# Reading the interface between a minibinder and a fungal Rieske domain protein

The target is a Rieske domain-containing protein from the Dothideomycetidae fungi, and the sequence here may cover just one domain of it. The site consists of short strands and neighboring loops, with a mix of hydrophobic and acidic side chains.

Target sequence: MNSSNWLYAGPSSSIPDLSTSNTPTSDTKFTSADSSSPPPCLILSLAASPPAALTPSAASLTIAPEPQLLIFRYRSKIHAIDHSCPHQSYPLSDGSIYDIEDFGIVLSAGIACPKHGWTFDLFTGESDRGGYKLGVWDVEVRGEEVWVRRRPKKKRIG

The starting design is a helical minibinder of 79 residues: QRELAERLIRFFSEYDDADELRAELLRFLRRGGYREFRFRFRRSAAREERDPEARRRRFRRFARYARENPDEFRAFVAQ

A model of the two together, with the target as the first chain:
Amino acid sequence: MNSSNWLYAGPSSSIPDLSTSNTPTSDTKFTSADSSSPPPCLILSLAASPPAALTPSAASLTIAPEPQLLIFRYRSKIHAIDHSCPHQSYPLSDGSIYDIEDFGIVLSAGIACPKHGWTFDLFTGESDRGGYKLGVWDVEVRGEEVWVRRRPKKKRIG
Amino acid sequence: QRELAERLIRFFSEYDDADELRAELLRFLRRGGYREFRFRFRRSAAREERDPEARRRRFRRFARYARENPDEFRAFVAQ
């Protein structure tokens, strides 16, 4: 088994937590409080070898012609997802993160694409409407380093 | 309480089928699990789910939460 399929994504400290409280939220955005600051996320182009970090302007809101990862921290967990919405490639960095509450607890989180309203679970990639599945990557934090790996295809259950 | 949470975590690890997991969990709660957890879970679990796949996603989320957040889950079960 080849264990070298992990890709280095960047330092853990470069990814601030987007969440601001423990209360459930419905609309957390990838925006900085100061418009002169970069977005609080990391975007990697997968077209390069090794993958290359993109500036926000290079990641363009309306274009996702090359494979890109969107990496961010929410409620203490680092997530790595395909940057393009699986429906029609709209950049998910323009979307919003919301909590998924059930059984009296916050079980999970989702991301909503603003283009056509598709939503996806950030841990499983499953859409609440079916039909499309978001690419969700494995994340390992090794000391100060963030490493990501394309998730192997799995059965719907777990 | 810690023992209960560990049994539930092991339980979630043993089942691949979300419908089977749901049935086993509800049967477990009828045997008198922690009162506060049982109350919250039973109220939410009794909610009608029309779409079988939505029901399966709901319980897969719960199982994943328990497996990946054992300290939080143990605390919730104990409270």

Every structure and binding outcome here is a prediction from modeled complexes, not a measurement. All mutations are in the binder, and each variant is built on and compared with the current lead, meaning the best design so far.

## The arginines of helix 4 and the edge of helix 3

Binder Arg61, on helix 4, lies against target Ile100 and forms salt bridges with target Asp121 and Asp128. Introduce Arg61Ala and what you get is a steep decline in predicted binding. The binder no longer has a reliable placement on the target, probably because alanine can neither reach the aspartates nor balance their charge.

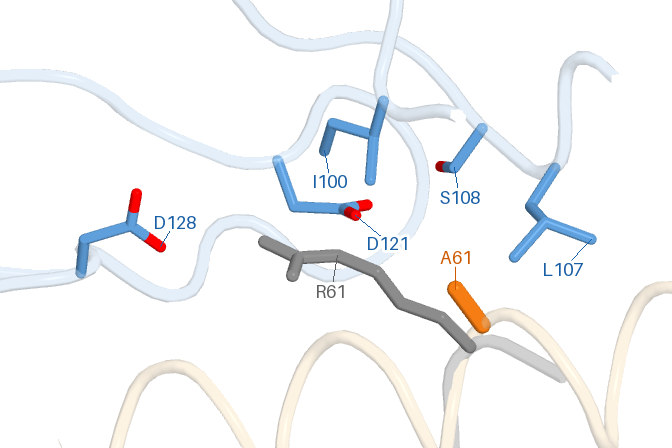
Arg61Ala, with the old side chain in gray, the new one in orange, and target residues including Ile100, Asp121 and Asp128 in blue. Here and below, any dashes link polar atoms that lie close in one sampled model; the text goes by what most predictions agree on, which may be fewer bonds.

Arg60Glu and Arg61Phe replace that same arginine along with its neighbor, which pairs with target Glu126. The complex bearing these mutations is likely far looser than with the current lead. No convincing bound arrangement emerges. Trading positive charges for an acid and a ring plausibly suits this acidic patch poorly, though the effects can't be separated.

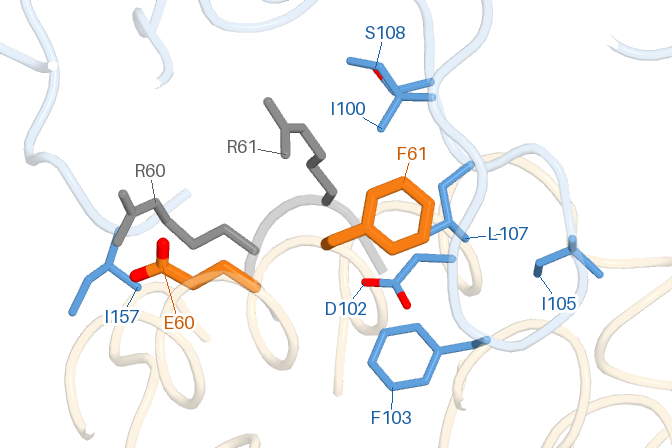
Arg60Glu and Arg61Phe laid onto the earlier design's pose, with target residues including Ile100, Asp102 and Leu107.

On helix 3, binder Phe41 rests against target Phe103. The Phe41Thr variant shows greatly reduced binding in the prediction, and its position on the target becomes uncertain. A small, polar threonine presumably can't cover the target's ring as phenylalanine does, and it is also less comfortable in a helix.

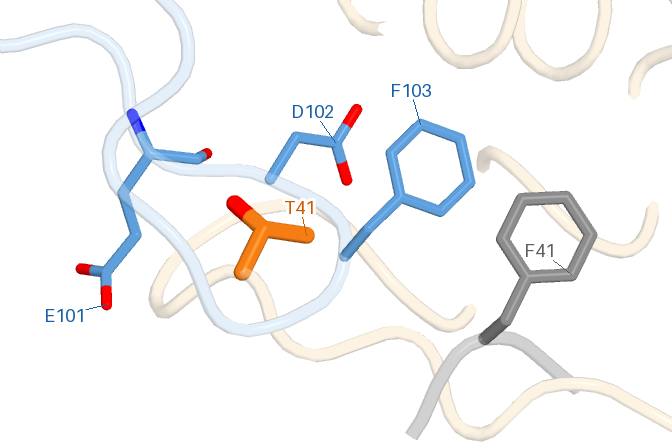
Phe41Thr superimposed on the earlier design's pose, beside target Glu101, Asp102 and Phe103.

Binder Arg64 hydrogen-bonds to the backbone of target Leu107 and leans on target Phe123. Here's what Arg64Lys does to this binder: it sharply lowers predicted affinity, leaving no dependable docking. Since lysine keeps the charge, arginine's reach and its flat, hydrogen-bonding guanidinium group seem to be what counts. The starting design is still the current lead.

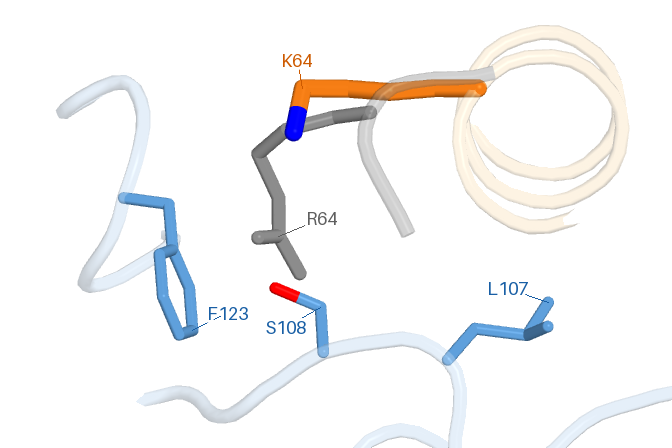
Arg64Lys with target Leu107, Ser108 and Phe123.

## Around target Phe103, Ile105 and Leu107

Binder Phe62, on helix 4, touches target Phe103 and Leu107. Introduce Phe62Leu and what you get is an improvement in predicted binding, so this becomes the current lead. Leucine has the same partners, and the contacts alone don't explain the gain. A smaller, more adaptable hydrophobic side chain may simply fit between them more easily.

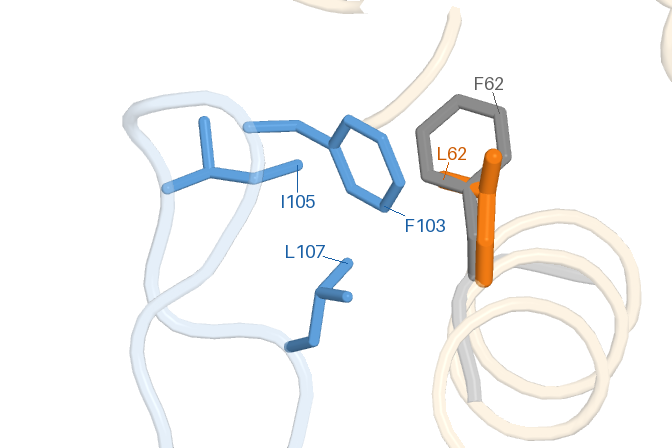
Phe62Leu among target Phe103, Ile105 and Leu107.

Phe41Trp enlarges the ring that meets target Phe103, while Arg60His replaces the partner of target Glu126. The complex with both mutations is likely looser than with the current lead. Trp41 still meets Phe103, but His60 makes no lasting contact, and binder Phe59 comes away from Phe103. Binder Arg64 exchanges its bond to the target Leu107 backbone for interactions with target Ser108 and Asp121, and binder Arg61 picks up Leu107. Either the lost salt bridge or a shift forced by the larger ring could be responsible.

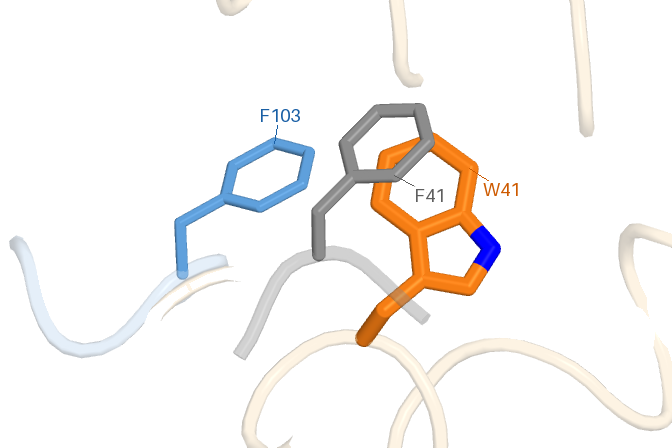
Phe41Trp beside target Phe103, with the old binder laid onto the new pose.

Arg61Ala comes up again, now alongside Leu62, removing the side chain that meets target Ile100, Asp121 and Asp128. This variant shows much weaker predicted binding and again has no trustworthy placement. Whatever Leu62 adds, it apparently can't make up for the arginine.

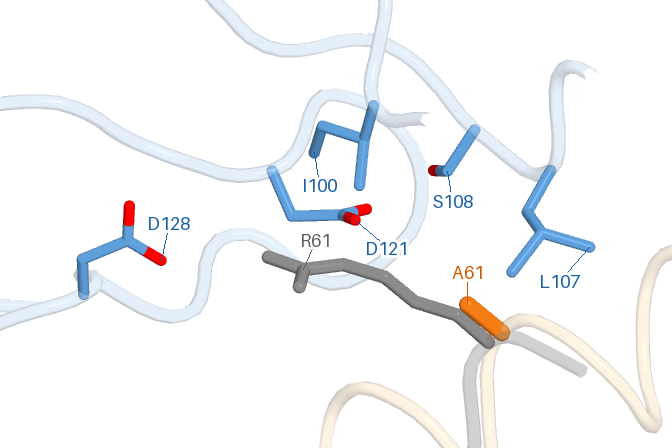
Arg61Ala with target Ile100, Leu107, Ser108, Asp121 and Asp128.

Binder Ser44, on helix 3, hydrogen-bonds to target Asp102 and touches Phe103, while binder Tyr65, on helix 4, covers target Ile105 and Leu107. Here's what Ser44Glu and Tyr65Phe do together: they raise predicted affinity, and both join the current lead. Phe65 keeps the tyrosine's partners, and binder Arg61 gains contact with target Leu107. Glu44 still touches Phe103 but brings its negative charge close to Asp102. Shedding a hydroxyl may suit the hydrophobic strand, and glutamate favors a helix more than serine does, but neither mutation can be credited alone.

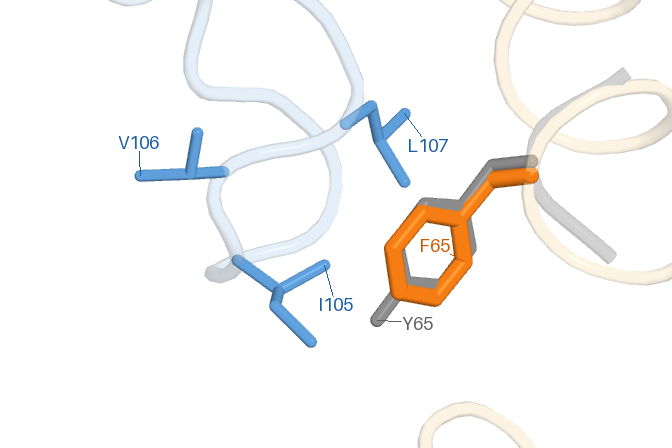
Tyr65Phe against target Ile105, Val106 and Leu107.

Binder Arg40, on helix 3, now lies against target Gly104, and binder Leu62 against target Phe103 and Leu107. Introduce Arg40Leu with Leu62Tyr and what you get is a large drop in predicted binding, with no well-defined complex. A bulky, polar-tipped tyrosine may crowd a spot where leucine already does better than phenylalanine, though losing Arg40 could also contribute.

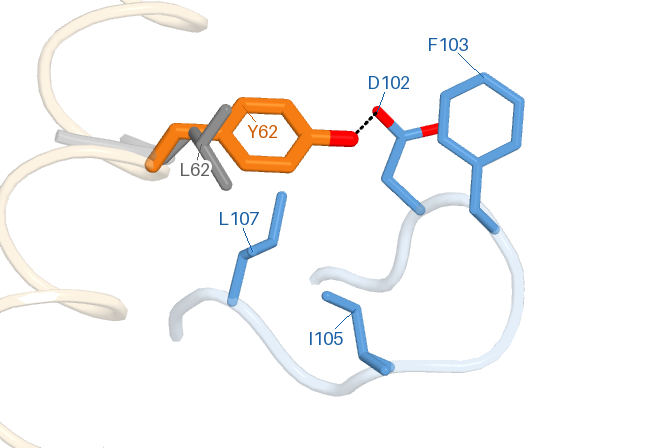
Leu62Tyr with target Asp102, Phe103, Ile105 and Leu107.

Phe65Gln puts an amide in place of the ring over target Ile105 and Leu107. The resulting complex is likely much looser than with the current lead, and the binder can't be placed with any certainty. Those aliphatic side chains offer glutamine no hydrogen bonds, so burying it there is probably costly.

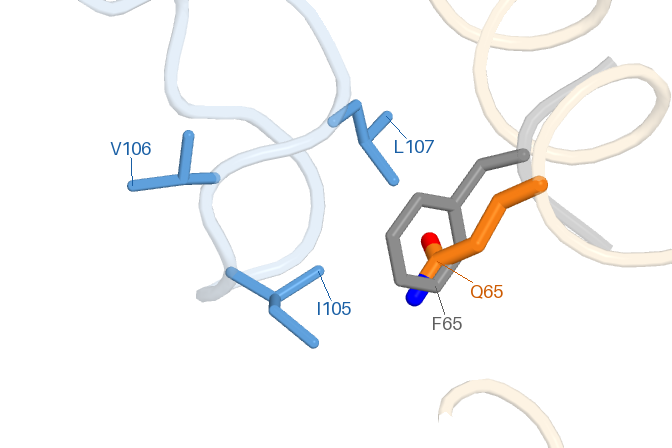
Phe65Gln overlaid on the earlier design's pose, with target Ile105, Val106 and Leu107.

## Helix 4 and its flanking loops

In the binder's loops, Arg47 forms a salt bridge with target Asp102, and Asn69 hydrogen-bonds to target Lys77. The variant with Arg47Lys and Asn69Asp shows essentially unchanged predicted binding, and neither mutation is kept. Asp69 makes a salt bridge with Lys77, but Lys47 has no stable partner, and binder Arg58 loses its packing against Asp102. The gain and the losses may cancel, or these contacts may matter little.

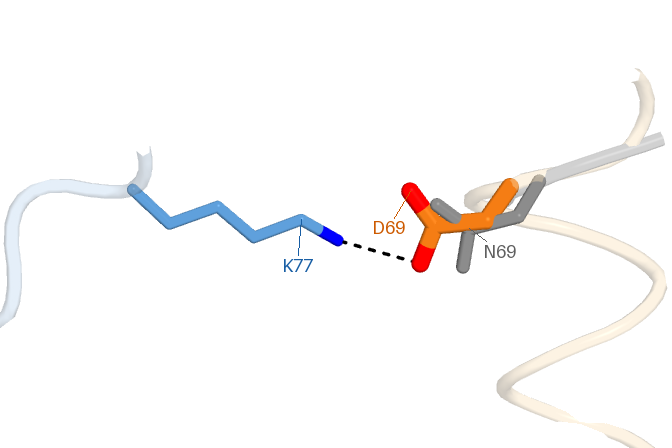
Asn69Asp next to target Lys77.

In the current lead, Arg61 runs along target Ile100, Leu107 and Ser108 while pairing with Asp121 and Asp128. Here's what Arg61Glu does: it drastically lowers predicted affinity. No credible binding mode remains. Glutamate probably repels the aspartates, although the alanine variants suggest that losing the arginine is damaging enough.

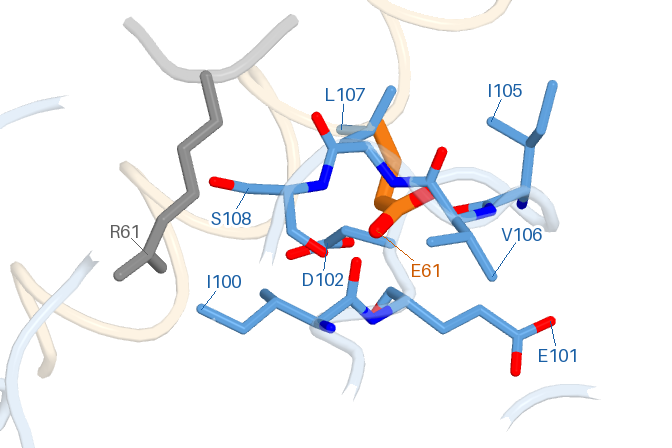
Arg61Glu laid onto the earlier design's pose, with target residues including Ile100, Leu107 and Ser108.

Phe65Val keeps a hydrophobic residue where the ring spans target Ile105 and Leu107. Introduce it and what you get is a decline in predicted binding. Valine holds on to Leu107 but loses Ile105, and binder Glu53 ends up near the like-charged target Glu126. The setback is milder than with glutamine, suggesting that this position needs both nonpolar character and reach.

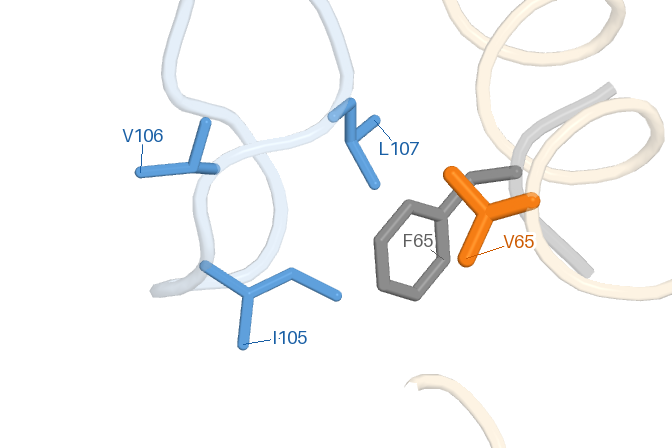
Phe65Val facing target Ile105, Val106 and Leu107.

Binder Ala45, on helix 3, only grazes target Phe103, while binder Arg64 engages the target's Leu107 backbone and Phe123 ring. The complex bearing Ala45Phe and Arg64Val is likely looser than with the current lead. Val64 still touches Phe123, but the backbone hydrogen bond is gone. New contacts don't compensate: Phe45 settles against Phe103, binder Arg60 against target Glu126, and binder Glu68 bonds with target Lys77. Losing Arg64 is a plausible cause, given the lysine result, though the effect of Phe45 isn't isolated.

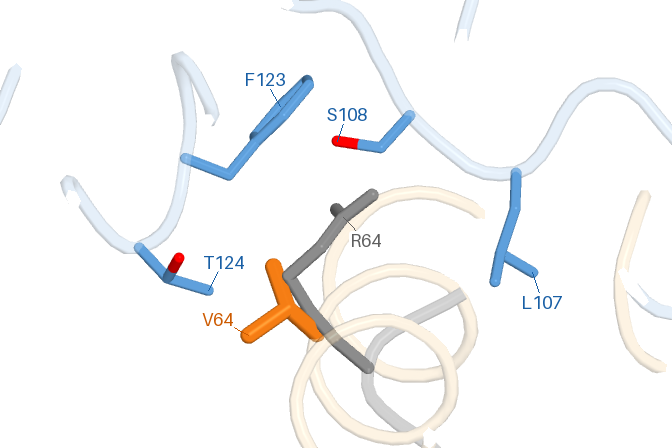
Arg64Val with target Leu107, Ser108, Phe123 and Thr124.

## The helices surrounding the target's Phe103 loop

On helix 5, binder Phe76 contacts target Phe103, Gly104 and Ile105. The Phe76Gln variant shows improved predicted binding and becomes the current lead. Glutamine touches only Ile105, so the contacts offer no direct explanation. Perhaps removing the ring lets the target loop sit more comfortably among the other helices.

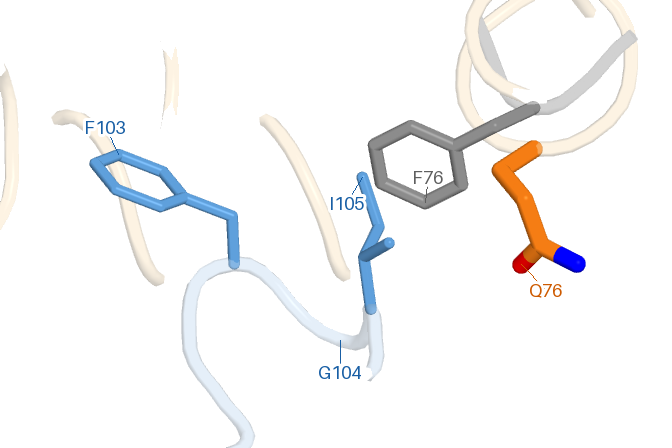
Phe76Gln beside target Phe103, Gly104 and Ile105.

Binder Ala45 now sits properly against target Phe103. Here's what Ala45Ile does: it leaves predicted affinity about the same, so alanine stays. Isoleucine also contacts Phe103, and binder Phe41 now reaches target Ile105. Any benefit from the extra packing may be offset by isoleucine's weaker preference for helices.

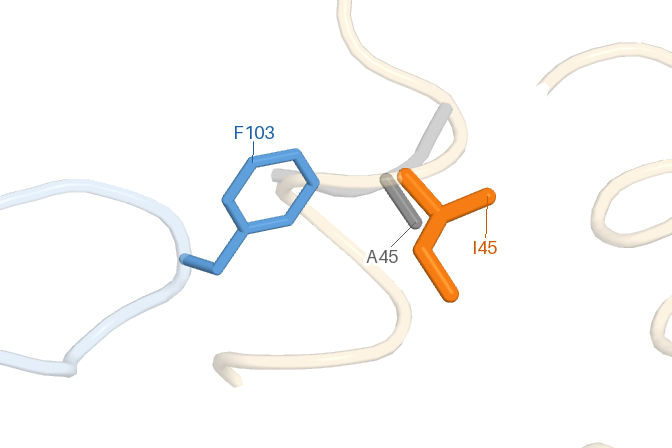
Ala45Ile against target Phe103.

Binder Glu44 touches target Phe103 and sits close to the negative charge of target Asp102. Introduce Glu44Gly and what you get is a large decline in predicted binding. Gly44 has no consistent contact and binder Ala45 loses Phe103, which instead meets binder Phe37 and Arg40, the latter also bonding to its backbone. Lost packing and a more flexible helix 3 probably outweigh any relief from charge repulsion.

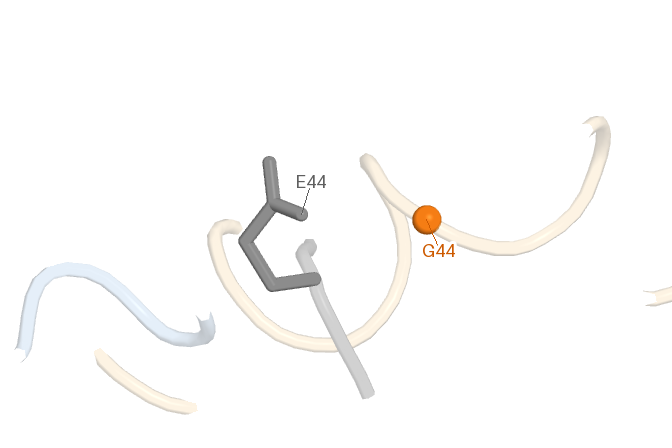
Glu44Gly with the old binder laid onto the new pose and no target residue near enough to draw.

Phe59Ala removes a helix 4 ring that contacts target Phe103. This complex is likely far looser than with the current lead. Alanine falls short of the target, binder Ala45 loses Phe103, and binder Arg40 loses target Gly104. Because the losses extend to helix 3, Phe59 may help shape the whole pocket around the loop.

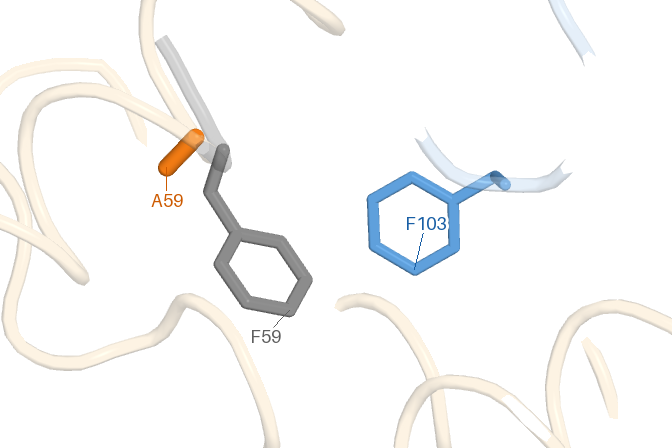
Phe59Ala near target Phe103.

Phe11Ile changes a helix 1 residue with no persistent target contact, and it comes with Glu44Gly, which again removes the side chain beside target Asp102 and Phe103. This variant shows reduced predicted binding and is not kept. Neither new residue engages the target, and binder Arg40, Ala45 and Arg47 lose their respective contacts with target Gly104, Phe103 and Asp102. Glycine is the likely culprit, but the contacts don't reveal why the drop is smaller with Ile11 present.

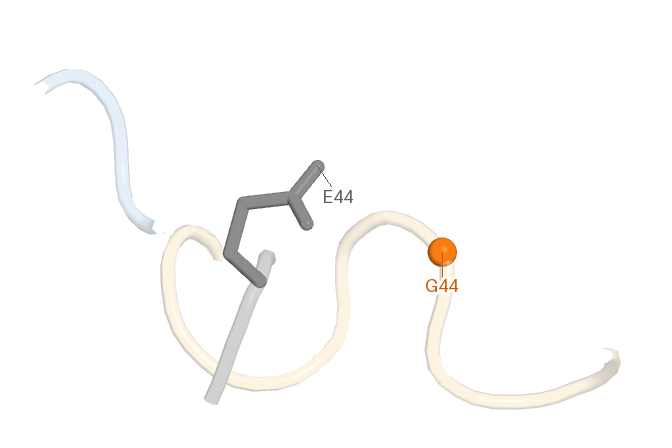
Glu44Gly in the paired variant, with the old binder laid onto the new pose and no target residue close enough to show.

## The interface as a whole

The best design carries Ser44Glu, Phe62Leu, Tyr65Phe and Phe76Gln. It is predicted to bind far better than the starting design, and its interface is modeled with confidence.

Final sequence: QRELAERLIRFFSEYDDADELRAELLRFLRRGGYREFRFRFRREAAREERDPEARRRRFRRLARFARENPDEFRAQVAQ

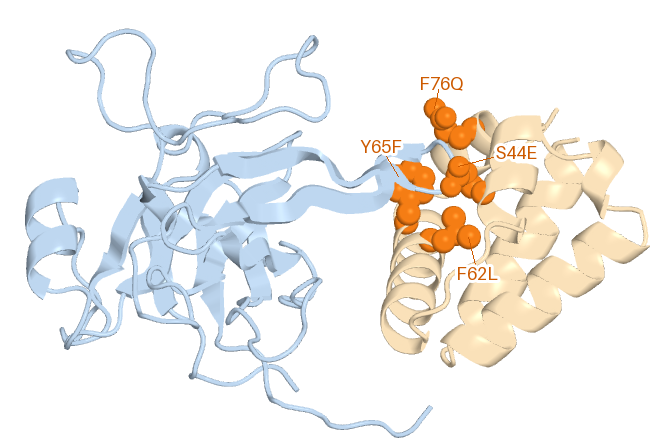
The final complex, with the target in pale blue, the binder in pale orange and the side chains that differ from the start as orange spheres.

The predictions favor a binder that surrounds target Phe103 with nonpolar surface and presents arginines to the acidic residues nearby. On the charged side, the clearest requirements are binder Arg61, facing target Asp121 and Asp128, and binder Arg64, bonding to the target Leu107 backbone, where even lysine falls short. Binder Arg57, Arg58 and Arg60 pair with target Asp128, Asp102 and Glu126 respectively, though none is tested alone.

On the hydrophobic side, the predictions favor phenylalanine at binder positions 41 and 59, leucine at 62, and a phenylalanine at 65 that spans target Ile105 and Leu107. Binder position 44 appears to need a side chain that reaches target Phe103 and supports the helix, alanine is enough at 45, and glutamine is preferred to phenylalanine at 76. The predictions argue against replacing Arg61 or Arg64, shrinking the rings at 41, 59 or 65, putting glycine at 44, or assuming that a bigger side chain with more contacts will raise predicted affinity.